Shaping a minibinder for an MmcQ/YjbR family protein

The surface covered by the binder in this study was built mostly from two helices and their neighbouring loops, where small hydrophobic side chains sat among acidic ones. It belonged to an MmcQ/YjbR family DNA-binding protein from Micromonosporaceae. Every structure and every effect on binding that follows was computed, and none was measured.

The target had this sequence: MVTWDRVCDLVSVLPEVEQGISYGTPACKIRGKLFARLLEDGERIAIFTHEREALLAAAPQTYTVPAHYANYPMVVVALDTADPVELSELLTESWRIRAPKRLAATLPR

The starting design, a 92-residue minibinder, had this one: MEEREREEEIRRLERALAAFGRNEKLSDIYRRNLDIIREKLKAWLDQPASARNPESLSRLFRQIYRRLREEYEEEREEEEEGGGGEEEEEER

The two are predicted to dock like this:
Amino acid sequence: MVTWDRVCDLVSVLPEVEQGISYGTPACKIRGKLFARLLEDGERIAIFTHEREALLAAAPQTYTVPAHYANYPMVVVALDTADPVELSELLTESWRIRAPKRLAATLPR
Amino acid sequence: MEEREREEEIRRLERALAAFGRNEKLSDIYRRNLDIIREKLKAWLDQPASARNPESLSRLFRQIYRRLREEYEEEREEEEEGGGGEEEEEER
């Protein structure tokens, strides 16, 4: 089972990650920009992605899009069914989406 | 019967990917790549049952989607070079 502590560990290898609070819950930020946020239930996170359609199609038990996220390039991830390896990849991509382009380019794909 | 069941599973997976064809930016590219996509689905289905799990399916779908996006972005850059000739990169 993945927890928020595990999420923090997974992103700790990314450049300049900051931990903080957004909308009343723990969040990970890059130069002030949110890239992962724990939802109020403590069981799901919101992250940025360009691959939302693929995630929803492949694993709808893990990936969902609540209505208030529909107009953002975001997906909600259920931590209890998420695979840590895939989640690490998704968190890295979320960071890459939010980071300055020059900084993101320093991280190999 | 086994072949018929395999074809039914391929169609089911293709229907799960149908959202890619509804993506306005990717619809033409998706349709141009249907043969390749079908071959990737067949290869995934030919794996042992132990290798056919939600994670490996998710990875396959993400690989397909990423490939289609890359082709879209390459075509867009070629159009901009032909029309405007620019090196400006995406900014976030």
């Amino acid at each position: 089972m993945v927890t928020w502590d595990r999420v923090c560990d997974l992103v700790s290898v990314l450049p300049e990650v900051e931990q903080g609070i957004s909308y009343g819950t723990p969040a990970c930020k890059i130069r002030g920009k949110l890239f992962a946020r724990l939802l109020e239930d403590g069981e799901r996170i919101a992250i940025f992605t360009h691959e939302r359609e693929a995630l929803l199609a492949a694993a709808p038990q893990t990936y969902t899009v609540p209505a208030h996220y529909a107009n953002y390039p975001m997906v909600v991830v259920a931590l209890d069914t998420a695979d840590p390896v895939e989640l690490s990849e998704l968190l890295t991509e979320s960071w890459r989406i939010r980071a300055p382009k020059r900084l993101a380019a320093t991280l190999p794909r | 019967m086994e072949e018929r069941e395999r074809e039914e599973e391929i169609r089911r997976l293709e229907r799960a990917l149908a959202a890619f064809g509804r993506n306005e930016k990717l619809s033409d590219i998706y349709r141009r790549n249907l043969d390749i996509i079908r071959e990737k689905l067949k290869a995934w289905l030919d794996q042992p049952a132990s290798a056919r799990n939600p994670e490996s399916l998710s990875r396959l779908f993400r690989q397909i989607y990423r490939r289609l996006r890359e082709e879209y972005e390459e075509e867009r850059e070629e159009e901009e070079e032909g029309g405007g000739g620019e090196e400006e990169e995406e900014e976030r």

In each round, a script edited the binder and the result was compared with the current lead. At first that was the starting design, which could not be placed on the target with confidence.

We begin with Arg66→Lys and Glu90→Leu, which, applied to the current lead, were predicted to disfavor binding. The first kept a positive charge in the binder's third helix, and the second made an acidic loop position hydrophobic. Neither version had a reliable pose, so contacts could not explain the difference.

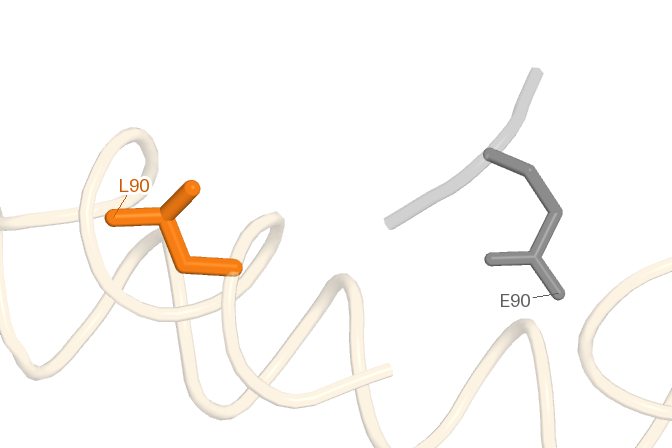
Glu90→Leu, with the old binder overlaid on the new pose and no target residue near enough to draw; close-ups show old side chains in gray, new ones in orange and target residues in blue. Throughout, dashed lines are the polar contacts of just the one model drawn; the text follows the consensus of the predictions, so the two can differ.

When Arg59→His and Arg69→Ile were introduced, the modelled complex was weaker. Both took positive charge from the third helix. That might matter against an acidic surface, but with the placement still uncertain, this was only a guess.

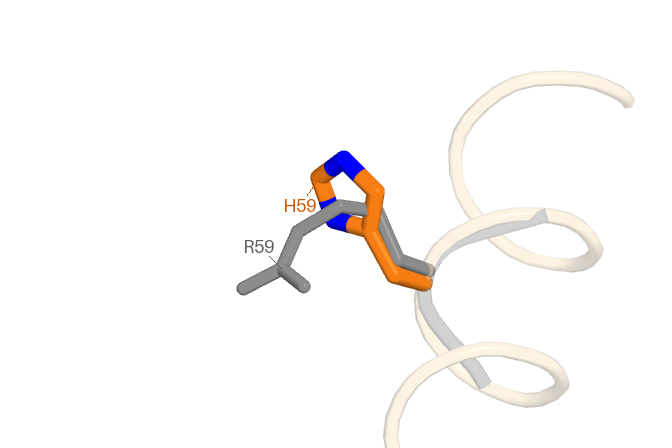
Arg59→His, with the old binder overlaid on the new pose and no target residue close enough to show.

Leu57→Phe with Glu89→Gln probably left the binder holding the target less tightly, by the computed comparison. A third-helix side chain became larger and aromatic, and a loop lost a negative charge. Again there was no dependable interface to inspect.

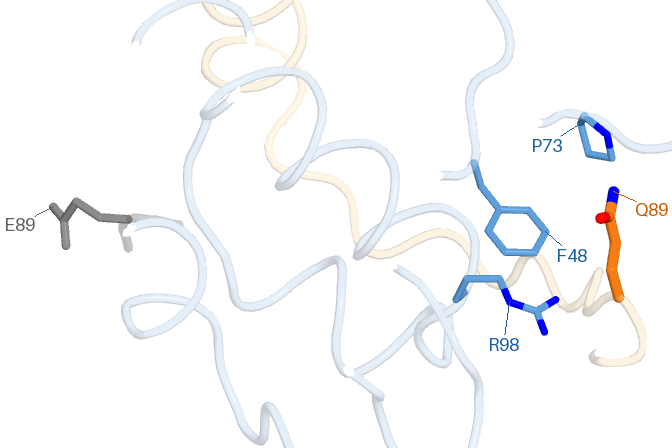
Glu89→Gln, with the old binder overlaid on the new pose, beside the target's Phe48, Pro73 and Arg98.

Applied to the current lead, Phe20→Leu and Glu90→Ser were expected to disfavor binding. The first helix gave up an aromatic ring, and the loop traded an acid for a small polar group. The pose remained unsettled and offered no explanation.

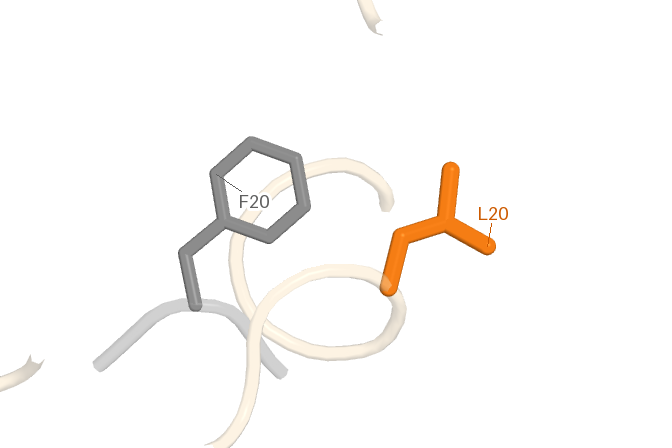
Phe20→Leu, with the old binder overlaid on the new pose and no target residue in drawing range.

With Phe20→Tyr and Arg66→Asn, the predicted complex was weaker. This time the first-helix ring stayed and gained a hydroxyl, while the third helix lost a charge. Without a trustworthy pose, neither edit could be singled out.

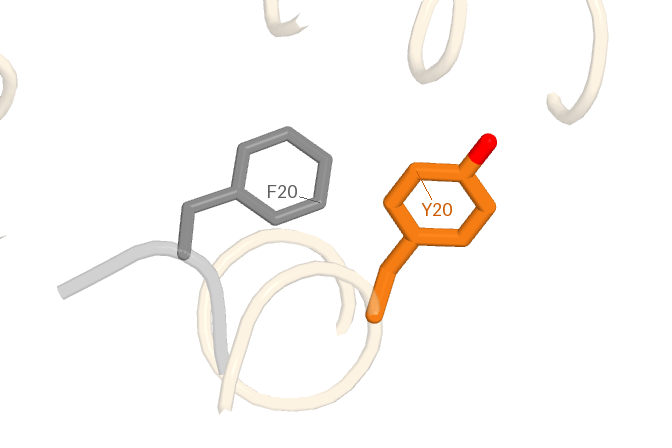
Phe20→Tyr, with the old binder overlaid on the new pose and no target residue near enough to appear.

Arg69→Leu, made alone, was predicted to loosen the binder's hold. The loss could be assigned to this exchange of a long, charged third-helix side chain for a hydrophobic one, although there were no reliable contacts to say why.

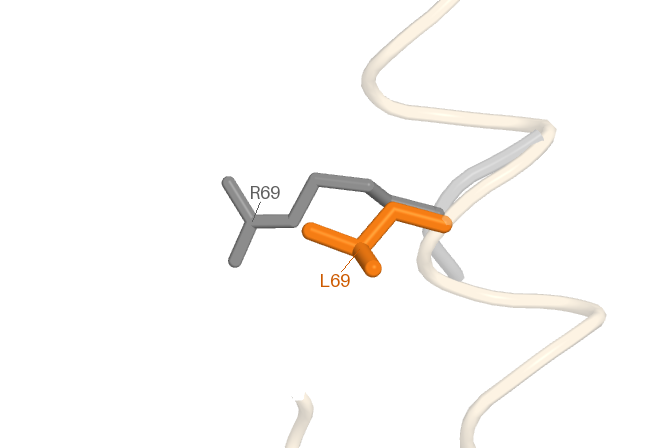
Arg69→Leu, with the old binder overlaid on the new pose and no target residue close enough to draw.

Applied to the current lead, Ile29→Val was roughly binding-neutral in the calculation. It trimmed one carbon from a second-helix side chain and left the placement as uncertain as before. The starting design remained the lead, with none of the edits so far retained.

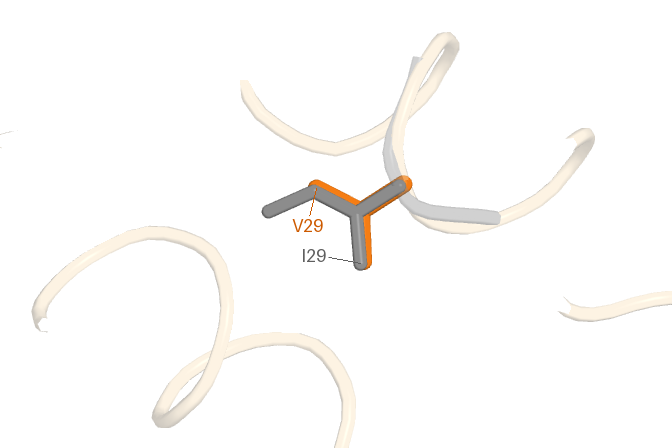
Ile29→Val, with no target residue near enough to show.

When Ser27→Arg and Ser58→Thr were introduced, the modelled complex was tighter. The binder now took up a credible pose, in which Thr58, on its third helix, rested against the target's Ala58 and Glu86. Threonine's extra methyl group plausibly suited the small hydrophobic surface of that alanine. Arg27, on the second helix, made no lasting contact, though its charge could have helped from a distance. The credit belonged to the pair, and both were carried forward.

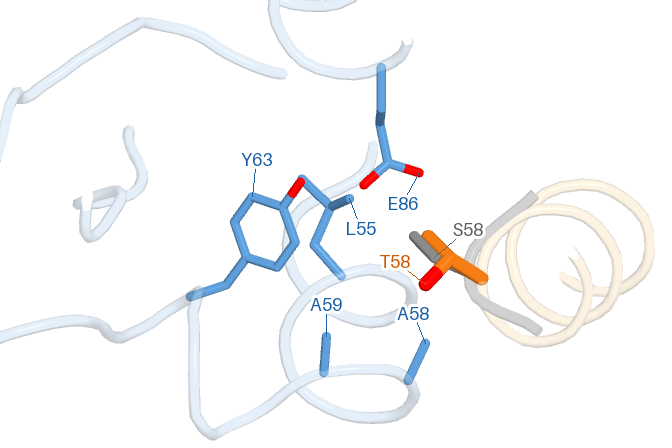
Ser58→Thr among the target's Leu55, Ala58, Ala59, Tyr63 and Glu86.

Arg62→Gln with Arg66→Ser probably left the binder gripping far less tightly, according to the prediction. In the lead's third helix, Arg62 had lain against the target's Glu51 and formed salt bridges with Glu51, Glu86 and Glu89, while Arg66 also paired with Glu51. With both replaced, the binder no longer had a convincing pose. Shorter, neutral side chains can make hydrogen bonds but cannot balance clustered negative charge, which was the likely trouble. The arginines stayed.

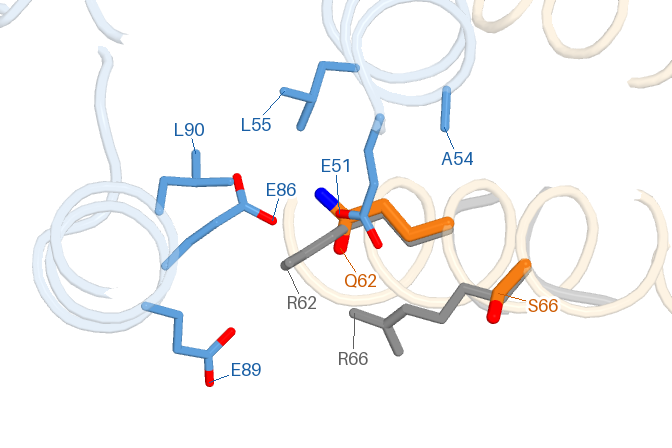
Arg62→Gln and Arg66→Ser, overlaid on the earlier design's pose, with target residues including Glu51, Glu86 and Glu89.

Applied to the current lead, Phe20→Met and Phe61→Asn were predicted to disfavor binding strongly. From the first helix, Phe20 had covered the target's Glu53 and Ala54; from the third, Phe61 had covered its Ala57 and Ala58. The variant lost its defined placement and was dropped. Alanines leave room for a broad ring to lie close to a helix, and flexible methionine and small, polar asparagine were presumably poor substitutes, though their shares of the loss were unknown.

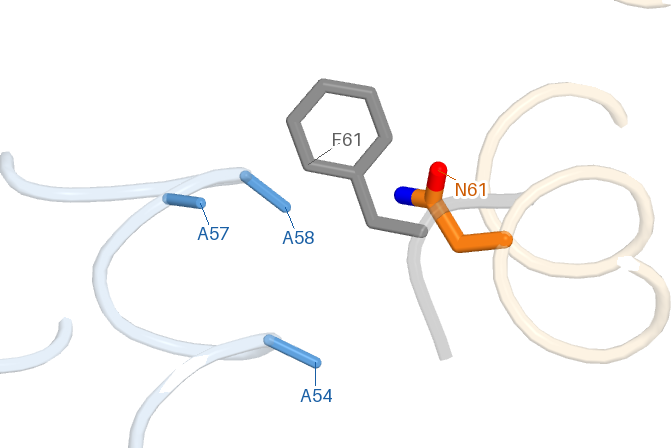
Phe61→Asn, overlaid on the earlier design's pose, beside the target's Ala54, Ala57 and Ala58.

When Leu57→Ala and Phe61→Ile were introduced, the computed complex was weaker. The binder's Leu57, in the third helix, had only grazed the target's Ala58, and its replacement made no steady contact. Ile61 still met that alanine but no longer covered the target's Ala57, and the pose moved. Both edits shrank the hydrophobic surface, which may explain the loss, and neither was kept.

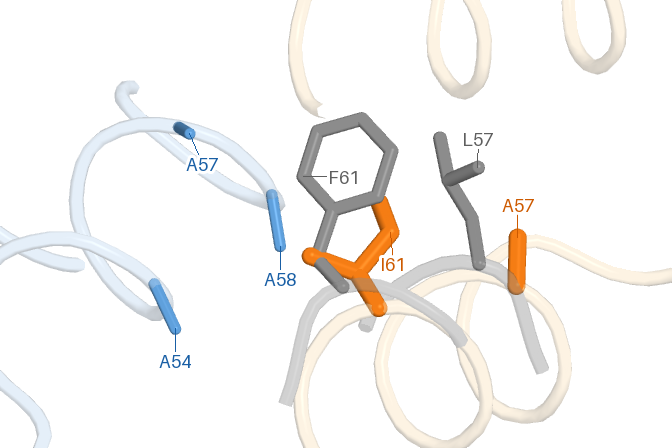
Phe61→Ile and Leu57→Ala near the target's Ala54, Ala57 and Ala58.

Glu55→Ala was predicted to leave the binder holding the target much more tightly. The binder's Glu55, in the third helix, had pressed against the target's Asp83, bringing like charges together. Alanine kept that contact without the charge. Because the edit came alone, the gain was its own, and relief of repulsion was the natural reading. This design became the current lead.

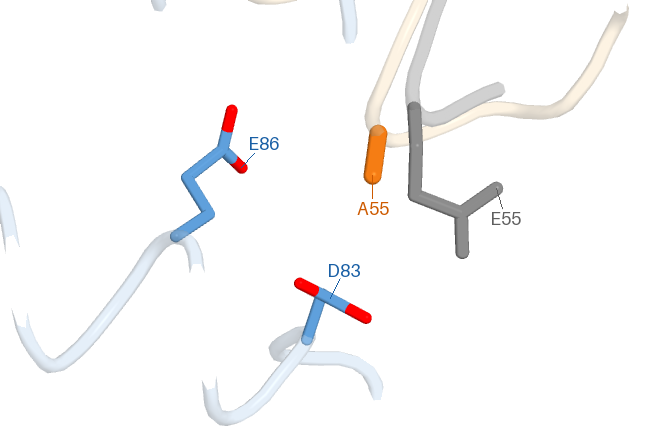
Glu55→Ala beside the target's Asp83 and Glu86.

Applied to the current lead, Ile29→Val and Glu88→Asp favored binding in the model. Neither the second-helix position nor the loop position touched the target consistently, before or after. The pose shifted, but the contacts did not account for the gain. Ile29→Val had been neutral earlier, but in a different design, so that did not establish Glu88→Asp as the cause. Both were carried forward.

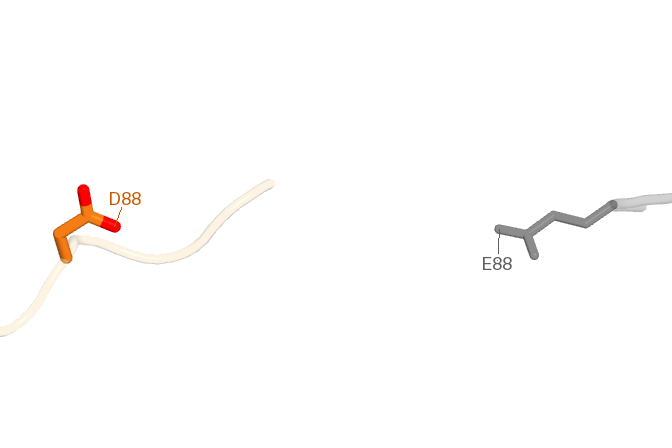
Glu88→Asp, with the old binder overlaid on the new pose and no target residue within drawing distance.

With Trp44→Tyr and Phe61→Val, the predicted complex was far weaker. Position 44, in the second helix, had no steady contact with the target in either form. Val61 met the target's Ala54 and Ala58, where the ring had spanned Ala57 and Ala58. The pose shifted, the binder's Tyr65 lost its hydrogen bond to the target's Glu53, and the binder's Arg66 stopped packing against the target's Glu51. A smaller side chain at 61 may have reseated the helix, though replacing the tryptophan could also have disturbed the binder's fold. The pair was set aside.

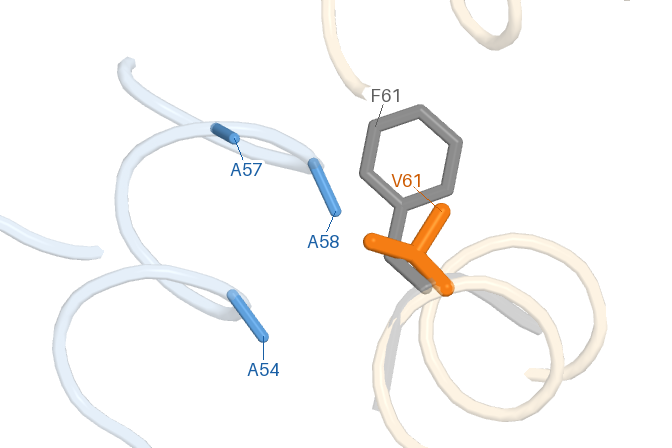
Phe61→Val facing the target's Ala54, Ala57 and Ala58.

Ala19→Ile with Arg69→Met probably left the binder holding about as tightly, as far as the calculation could tell. In the first helix, Ile19 reached the target's Glu53, where alanine had made no regular contact. In the third, Met69 gave up the arginine's hydrogen bond to the backbone of the target's His50, and the pose moved. A gain and a loss may have cancelled, or both may have been minor. The lead was unchanged.

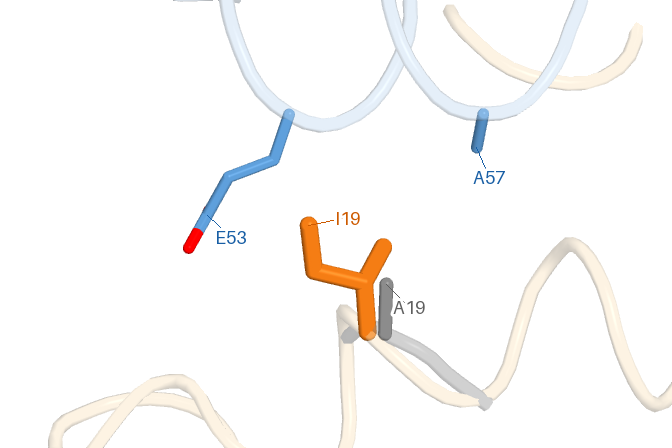
Ala19→Ile next to the target's Glu53 and Ala57.

Applied to the current lead, Leu26→Arg was predicted to disfavor binding heavily. Leu26, in the second helix, had just brushed the target's Glu53, and arginine formed a salt bridge with it. But the binder's Asn23 lost both its hydrogen bond and its packing with that glutamate, and the binder's Arg66 no longer packed against the target's Glu51. The new bridge seems to have displaced a more valuable arrangement, and the edit was not kept.

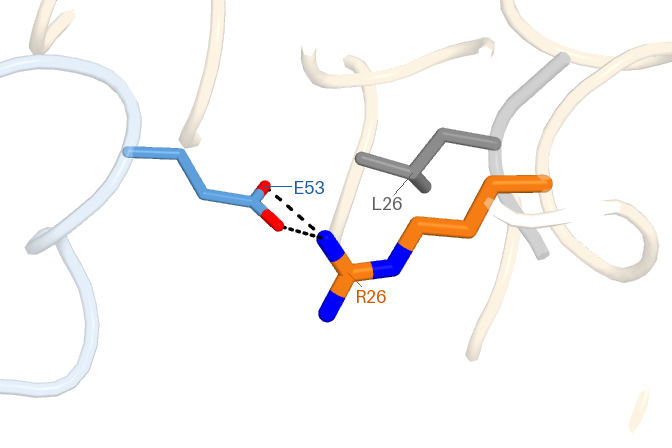
Leu26→Arg with the target's Glu53.

The best design overall therefore carried Ser27→Arg, Ile29→Val, Glu55→Ala, Ser58→Thr and Glu88→Asp. Its predicted binding was far better than the starting design's, and its interface was modelled with confidence.

Its sequence was: MEEREREEEIRRLERALAAFGRNEKLRDVYRRNLDIIREKLKAWLDQPASARNPASLTRLFRQIYRRLREEYEEEREEEEEGGGGEEDEEER

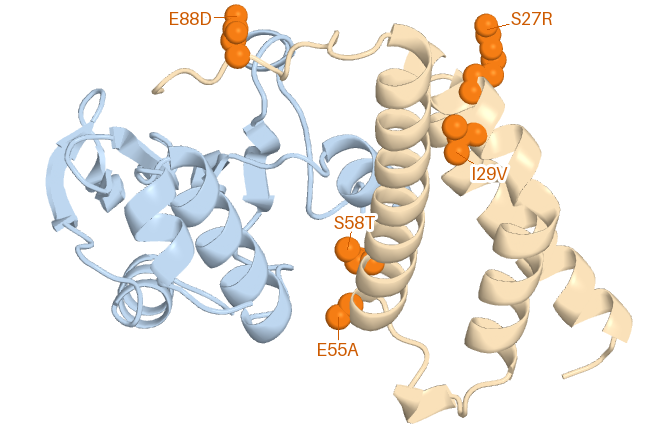
The whole final complex, with the target in pale blue, the binder in pale orange and side chains that differ from the start as orange spheres.

So what did this target want? The predictions favored an interface carried mainly by the binder's third helix, with long, positive side chains at 62 and 66: Arg62 facing the target's Glu51, Glu86 and Glu89, and Arg66 sharing Glu51. They favored broad aromatic rings over the target's alanines, with Phe61 on Ala57 and Ala58 and the first helix's Phe20 on Ala54 and Glu53, although these arginines and rings were only ever changed in paired edits. They also favored small, uncharged residues at binder positions 55 and 58, alanine against the target's Asp83 and threonine against its Ala58 and Glu86. The binder's Asn23 and Tyr65 supplied hydrogen bonds to the target's Glu53, and the binder's Arg69 one to the backbone of the target's His50, though that bond could be traded away alongside Ala19→Ile.

The predictions argued against an acid facing the target's Asp83, against neutralizing binder positions 62 and 66 together, and against shrinking the ring at 61. They also argued against arginine at binder position 26: even on this acidic surface, a new salt bridge was a poor trade when it came at the expense of contacts already in place.